Student: The target is a DUF2190 domain-containing protein from Enterobacterales: MNIPVLTTAHKVEAVVLPRQLVTHGTVTDEIVPAADGSKLIIGVTTIIGSAIGEAADVIRYGLAPVKYGADITAGQPLTADAEGRAVPAAAGNFYIGFAEYAGAEDDLGSVWIAPGQLAAAAAGG

The starting design is an 84-residue minibinder: HHHFYDRMGEFLKKLLKRYEGKLSPQVRELFERFIERFREDPRDAFRLMEEFAEEFRKQDLRSERPVVEDFFDEFFEFWRELRR

Predicted structure:
Amino acid sequence: MNIPVLTTAHKVEAVVLPRQLVTHGTVTDEIVPAADGSKLIIGVTTIIGSAIGEAADVIRYGLAPVKYGADITAGQPLTADAEGRAVPAAAGNFYIGFAEYAGAEDDLGSVWIAPGQLAAAAAGG
Amino acid sequence: HHHFYDRMGEFLKKLLKRYEGKLSPQVRELFERFIERFREDPRDAFRLMEEFAEEFRKQDLRSERPVVEDFFDEFFEFWRELRR
């Protein structure tokens, strides 16, 4: 990619780490680390995280480097674990996008950002 | 697997040399420390990046954020290419 992908700056409500999945905080335009797939995941932070009250850059579109939190296969939809690492999404989860390549826990991974939500599991099923 | 990390380590050294003219002494020292530790224990890469980021923020080097972001973008692009 020779042209900057869509990146937006957001004040943080909690410390964010490098290459971490993030979600909306309690204040408009502010963010926190994502902790699960229960709500929209809006992007991946860049290499320099941010202390509380500072701004962090968030990659919203394109291919983003991201820390994997589990074994990943290429093409898997990815959501957040408790540390904001990318893990396979489960039924009903919001996902940030799809794994560009396979990897293992704590690997430097890559996600093609295409936010969505997996269908819920059939309830009575 | 060993060859992947060796190639990443060699790339980092070349990348730092290419960036030398754009970096303050403080930021160059942070990169040198990161690269040295990466070459000693590349499996700890994310912890080393977190330490880099923490020290970068502590030293209030915010004006140099764009050049640091460019450096790591090139690093990650090379990393991604080697994983393909």
């Amino acid at each position: 990619m020779n042209i900057p992908v869509l990146t937006t700056a957001h004040k943080v409500e909690a410390v964010v780490l490098p290459r971490q999945l993030v979600t909306h905080g309690t204040v408009t335009d502010e963010i926190v680390p994502a902790a699960d797939g229960s709500k929209l995941i809006i992007g991946v932070t860049t290499i320099i995280g941010s202390a509380i009250g500072e701004a962090a850059d968030v990659i919203r579109y394109g291919l983003a480097p991201v820390k994997y939190g589990a074994d990943i296969t290429a093409g898997q939809p990815l959501t957040a674990d408790a540390e904001g690492r990318a893990v396979p999404a489960a039924a009903g989860n919001f996902y940030i996008g799809f794994a560009e390549y396979a990897g293992a826990e704590d690997d430097l991974g890559s996600v093609w950002i295409a936010p969505g939500q997996l269908a819920a599991a059939a309830a009575g099923g | 697997h060993h060859h992947f990390y060796d190639r990443m380590g060699e790339f980092l050294k070349k990348l730092l040399k290419r960036y030398e003219g754009k970096l303050s002494p403080q930021v160059r020292e942070l990169f040198e420390r990161f690269i040295e530790r990466f070459r000693e224990d590349p499996r700890d890469a994310f912890r080393l990046m977190e330490e880099f980021a923490e020290e970068f923020r502590k030293q209030d080097l915010r004006s140099e954020r764009p050049v640091v972001e460019d450096f790591f973008d090139e690093f990650f692009e090379f990393w991604r290419e080697l994983r393909r």

Where do they meet?

Tutor: Binder helices 3 and 4 lie across target strands and loops. There the target offers hydrophobic Ile47, Ile48, Pro65 and Leu108, aromatic Tyr101, and charged Arg19, Asp57 and Asp107. Every structure here, and every gain, loss or lack of change, is computed rather than measured.

Student: Could mutating Arg83 to Met give the binder a tighter hold?

Tutor: No, the predicted hold stays similar. On helix 4, Arg83 touches target Tyr101, hydrogen-bonds to the Ala102 backbone and forms a salt bridge with Asp107. Met keeps only the Tyr101 contact, suggesting those polar links add little net benefit. The starting design remains the current lead.

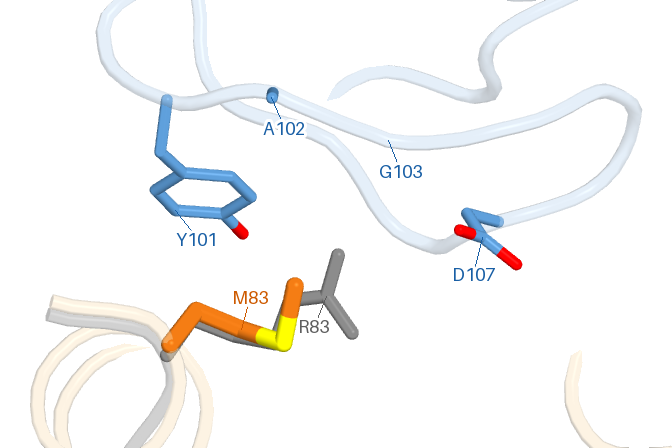
Arg83 to Met, with the old side chain gray, the new one orange, and target Tyr101, Ala102 and Asp107 blue. Only one of the repeated predictions is pictured each time, with dashes for its possible hydrogen bonds; only those that persist from model to model count as bonds in the text.

Student: Would you expect Glu50 to Thr to help the binder engage?

Tutor: No, modelled engagement seems unaffected, so Glu stays. On helix 3 it rests against target Pro18, which the shorter Thr hardly reaches. That contact appears dispensable.

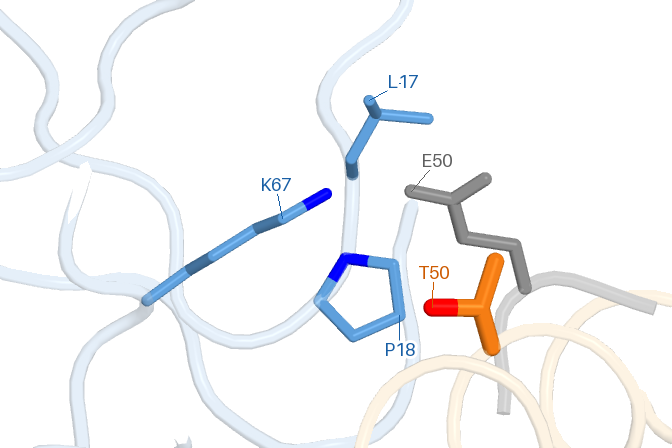
Glu50 to Thr, near target Pro18 and Lys67.

Student: Might the mutant with Arg57 to Glu and Glu69 to Ala bind more poorly?

Tutor: Yes, poorer binding is expected. In the current lead, Arg57 lies against target Gly49 and Ser50, while binder Glu69 hydrogen-bonds to target Thr46. The mutant cannot be placed reliably, and neither mutation can be blamed alone.

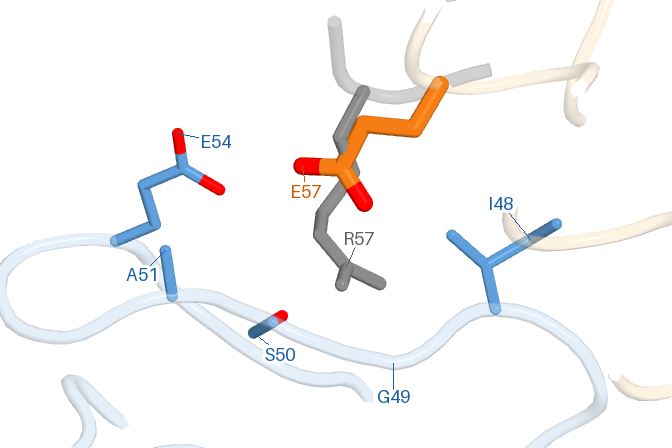
Arg57 to Glu, near target Gly49, Ser50 and Glu54.

Student: Could Phe76 to Leu with Trp79 to Lys tighten the hold?

Tutor: No, a looser hold is predicted. Both helix 4 rings cover target Leu108, and Phe76 also meets target Arg19 and Pro65. Shrinking one and making the other charged plausibly weakens this patch, though no dependable binding arrangement emerges to show how.

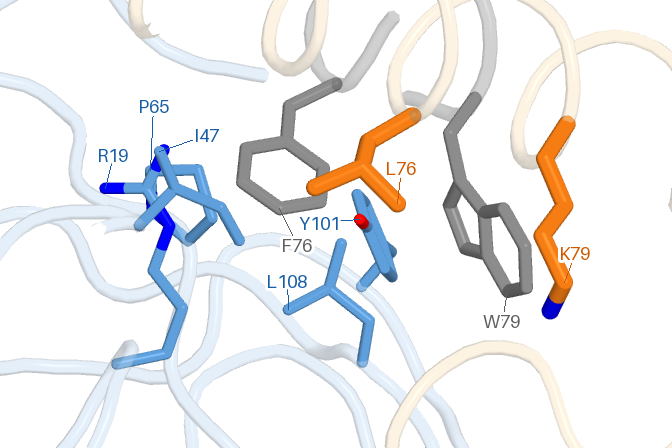
Phe76 to Leu and Trp79 to Lys, near target Arg19, Pro65 and Leu108.

Student: Would Arg65 to Lys with Phe76 to Tyr help engagement?

Tutor: Yes, it is predicted to help. On helix 4, Lys65 keeps the contact with target Ile48 and trades a hydrogen bond to the Gly49 backbone for a salt bridge with Asp57. Binder Tyr76 stays on target Pro65, leaves Arg19 and Leu108 for Ala64 and Ser110, and hydrogen-bonds to Ser110. Although binder Asp73 loses its bridge to target Arg19, this double mutant becomes the current lead.

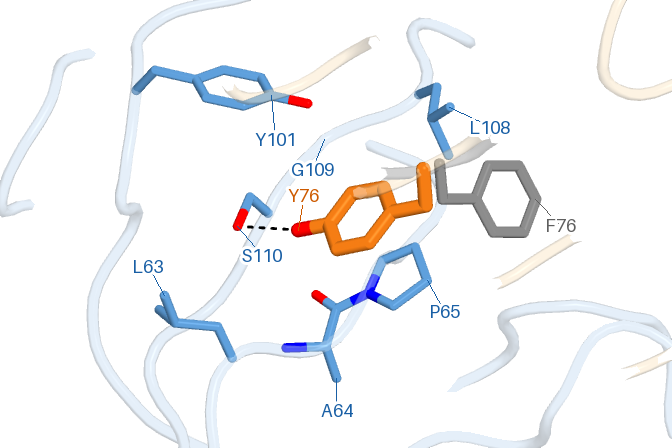
Phe76 to Tyr, near target Ala64, Pro65 and Ser110.

Student: Might the Arg80 to Tyr mutant bind more poorly?

Tutor: Yes, poorer binding is expected. Arg80 touches target Leu63 and Tyr101. The new ring keeps the latter contact and hydrogen-bonds to target Ser110, while binder Tyr76, one helical turn away, loses its own bond there. The two tyrosines seem to compete for one partner.

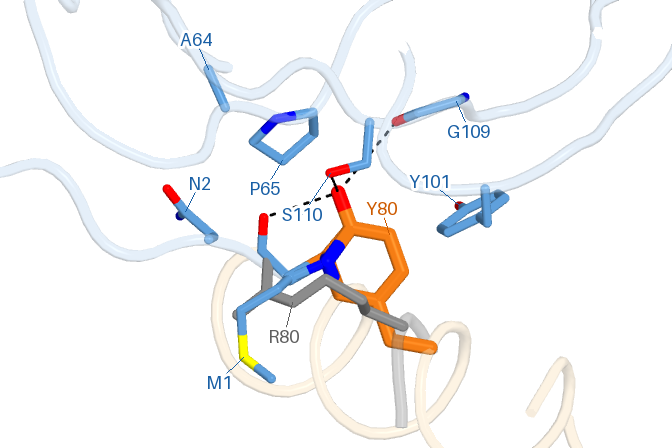
Arg80 to Tyr, near target Tyr101 and Ser110.

Student: Could reverting Lys65 to Arg give a tighter hold?

Tutor: No, the computed hold loosens. Arg still touches target Ile48 but lacks the Asp57 salt bridge. With binder Tyr76 unchanged, this shows Lys65 has value of its own, probably because it positions the same charge better.

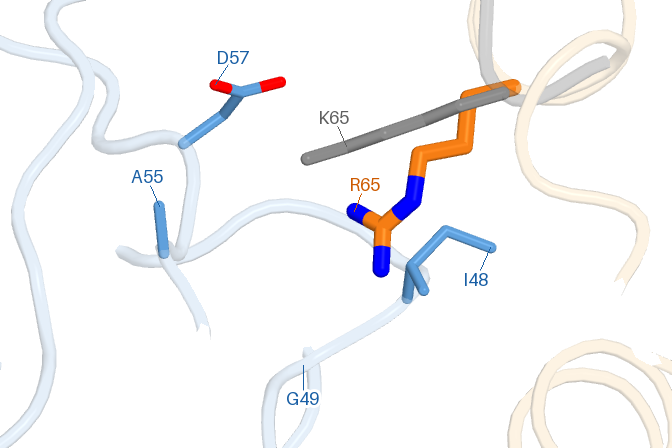
Lys65 to Arg, near target Ile48 and Asp57.

Student: Would you expect Ala53 to Ser to help?

Tutor: Yes, predicted engagement improves. On helix 3, Ala53 simply touches target Ile48, whereas Ser hydrogen-bonds to the backbone of Ile47 and Gly49. A small hydroxyl seems well suited to this loop. Binder Arg57 also gains contact with target Ile48 and a salt bridge to Glu54, and binder Asp73 again pairs with target Arg19. Ser53 joins the current lead.

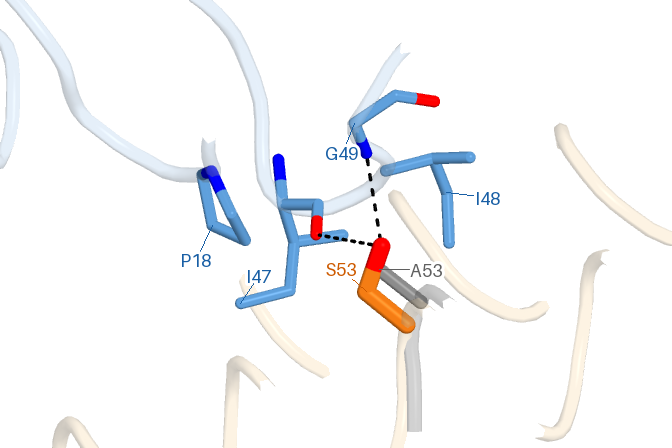
Ala53 to Ser, near target Ile47, Ile48 and Gly49.

Student: Might Phe46 to Leu with Phe56 to Trp weaken binding?

Tutor: Yes, weaker binding is expected. Both helix 3 positions keep their target partners: Arg19, Lys67 and Leu108 for position 46, and Ile48 for 56. However, binder Arg57 and Lys65 lose contact with that isoleucine. The bulkier Trp may displace them, but its effect cannot be separated from that of Leu46.

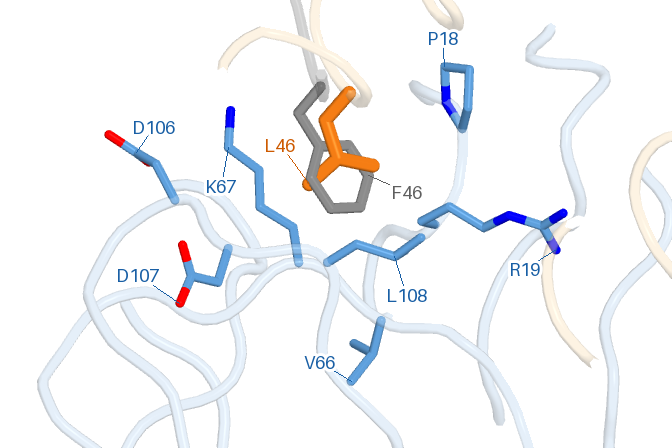
Phe46 to Leu, near target Arg19, Lys67 and Leu108.

Student: Could Tyr76 to Gln tighten the hold?

Tutor: No, a far looser hold is predicted. Gln touches target Pro65 and Leu108 and hydrogen-bonds to Tyr101 and the Gly109 backbone, but abandons Ala64 and Ser110. New hydrogen bonds apparently cannot replace a well-seated ring and its hydroxyl.

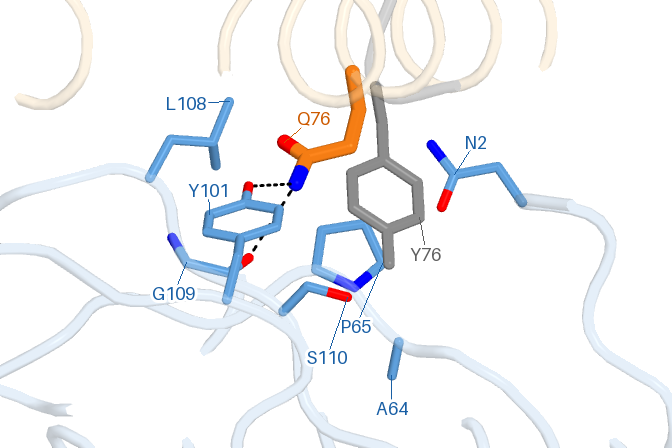
Tyr76 to Gln, near target Pro65, Tyr101, Gly109 and Ser110.

Student: Would Arg83 to Met help engagement in the current lead?

Tutor: Yes, it is now predicted to help, and it is carried forward. Met again keeps target Tyr101 and loses the Ala102 backbone bond. Elsewhere, binder Tyr76 gains target Leu63, and binder Glu77 gains target Asn2. This time Arg83 already lacks its bridge to target Asp107, so replacing it may cost less. A mutation's effect can depend on its background.

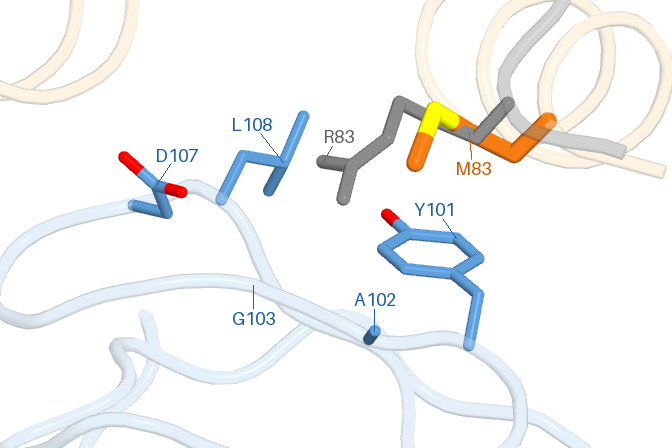
Arg83 to Met, near target Tyr101, Ala102 and Asp107.

Student: Might the Met49 to Glu mutant bind more poorly?

Tutor: Yes, far poorer binding is expected. Met49, on helix 3, spans target Ile47 and Leu108. Glu gives up Leu108 and forms a salt bridge with target Arg19, while binder Asp73 loses its own. The likely result is one bridge swapped for another, with a charge pressed against a hydrophobic patch.

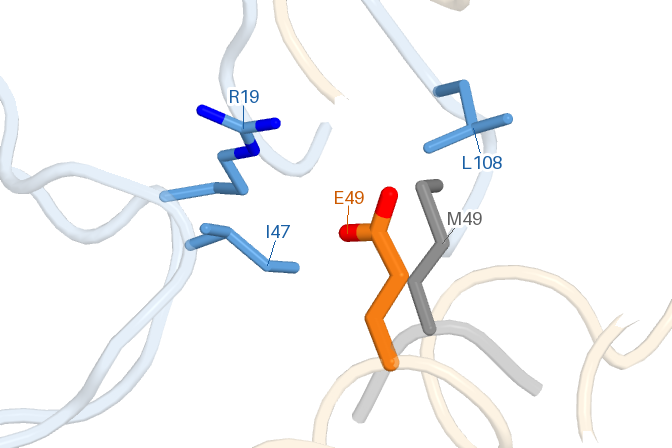
Met49 to Glu, near target Arg19, Ile47 and Leu108.

Student: Could Phe56 to Leu give a tighter hold?

Tutor: No, the modelled hold is much looser. Phe56 rests on target Ile48, which Leu only grazes, and binder Arg57 loses its packing against target Ile48 and Gly49. Hydrophobicity seems insufficient without the ring's reach.

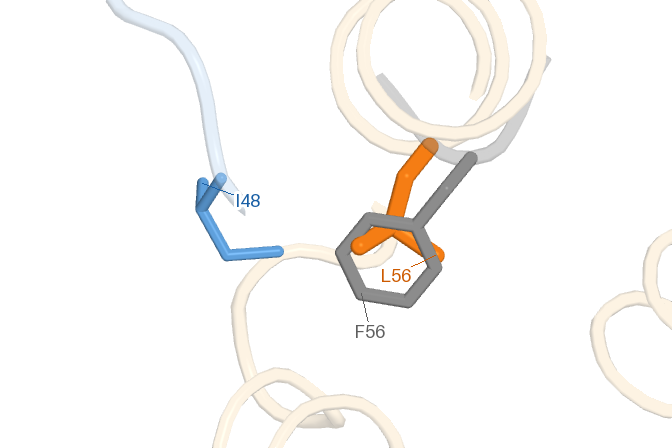
Phe56 to Leu, near target Ile48.

Student: Would you expect Phe11 to Arg with Lys13 to Leu to help?

Tutor: No, the pair is predicted to hinder engagement. Neither helix 1 position consistently touches the target, before or after, so direct contacts do not explain it. Binder Tyr76 loses packing against target Leu63, as does binder Trp79 against target Tyr101, perhaps through a shift in the binder's fold.

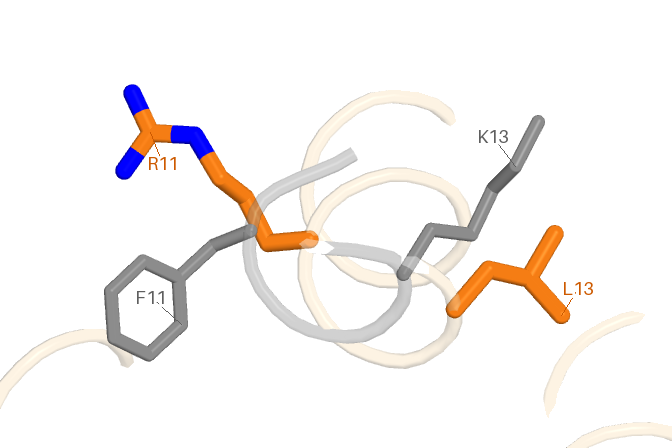
Phe11 to Arg and Lys13 to Leu, with no target residue close enough to draw.

Student: Might Phe46 to Met with Arg57 to Ile weaken binding?

Tutor: Yes, much weaker binding is expected, with no trustworthy placement on the target. The pair removes the ring covering target Arg19, Lys67, Asp107 and Leu108, along with the arginine that bonds to target Glu54 and the Gly49 backbone. Either loss could matter.

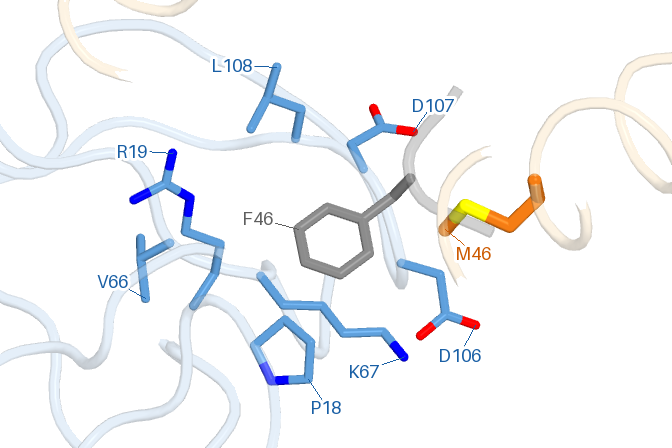
Phe46 to Met, overlaid on the current lead's pose, near target Arg19, Lys67, Asp107 and Leu108.

Student: Could Met49 to Glu with Glu69 to Gln tighten the hold?

Tutor: No, the predicted hold is far looser. Gln69 keeps the contacts with target Thr46 and replaces a like-charge encounter with Asp57 by a hydrogen bond. But binder Glu49 again leaves target Leu108 and takes target Arg19 from binder Asp73. Glu49 is very damaging alone, so the worth of Gln69 remains unknown.

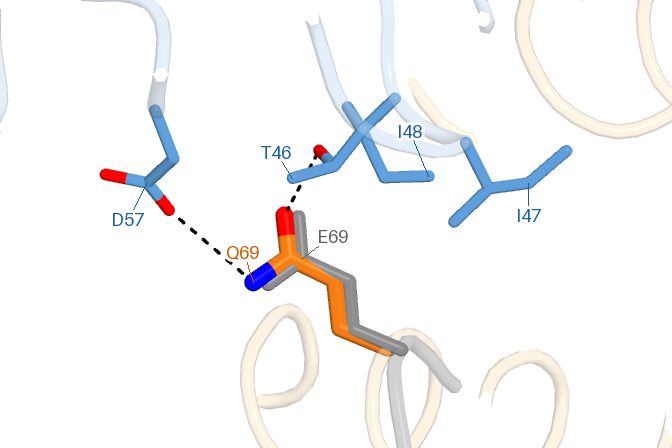
Glu69 to Gln, near target Thr46 and Asp57.

Student: Would Tyr76 to Met help the binder engage?

Tutor: No, it is expected to hinder engagement greatly. Tyr76 fits against target Leu63, Ala64, Pro65 and Ser110, hydrogen-bonding to Ser110 and the Ala64 backbone. Met touches only target Pro65 and Leu108. Taken with Gln, this suggests that a flexible chain, polar or oily, is a poor substitute.

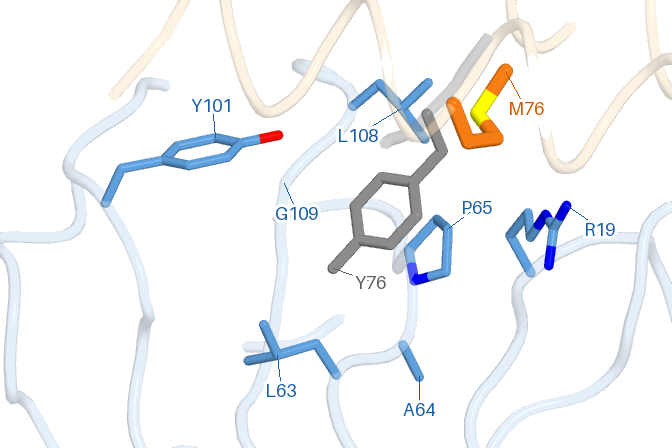
Tyr76 to Met, near target Leu63, Ala64, Pro65 and Leu108.

Student: Which design comes out best overall?

Tutor: The one carrying Ala53 to Ser, Arg65 to Lys, Phe76 to Tyr and Arg83 to Met. Its interface is confidently modelled, and it is predicted to bind far better than the start: HHHFYDRMGEFLKKLLKRYEGKLSPQVRELFERFIERFREDPRDAFRLMEEFSEEFRKQDLRSEKPVVEDFFDEFYEFWRELMR

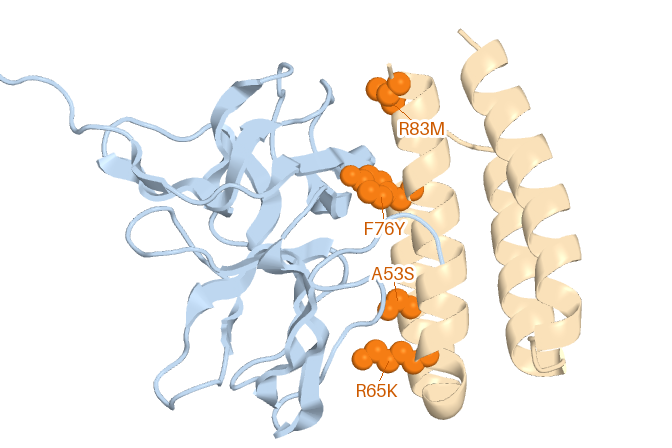
The final complex, with the target pale blue, the binder pale orange and the mutated side chains as orange spheres.

Student: So what does this target want from a binder?

Tutor: On helix 3, the predictions favor hydrophobic Met49 and Phe56 over target Ile47 and Ile48, with a small hydroxyl at binder position 53 bonding to that loop's backbone. On helix 4, they favor Lys65 beside target Asp57, Tyr76 reaching target Ala64 and Ser110, and, in this background, Met83 against target Tyr101. Binder Phe46, Arg57 and Trp79 also look worth keeping, though that evidence comes from double mutants.

The predictions argue against a negative charge at binder position 49, a smaller side chain at 56, losing the ring at 76, and assuming that mutations away from the interface are harmless. They also caution against new polar contacts that merely take a partner from another binder residue.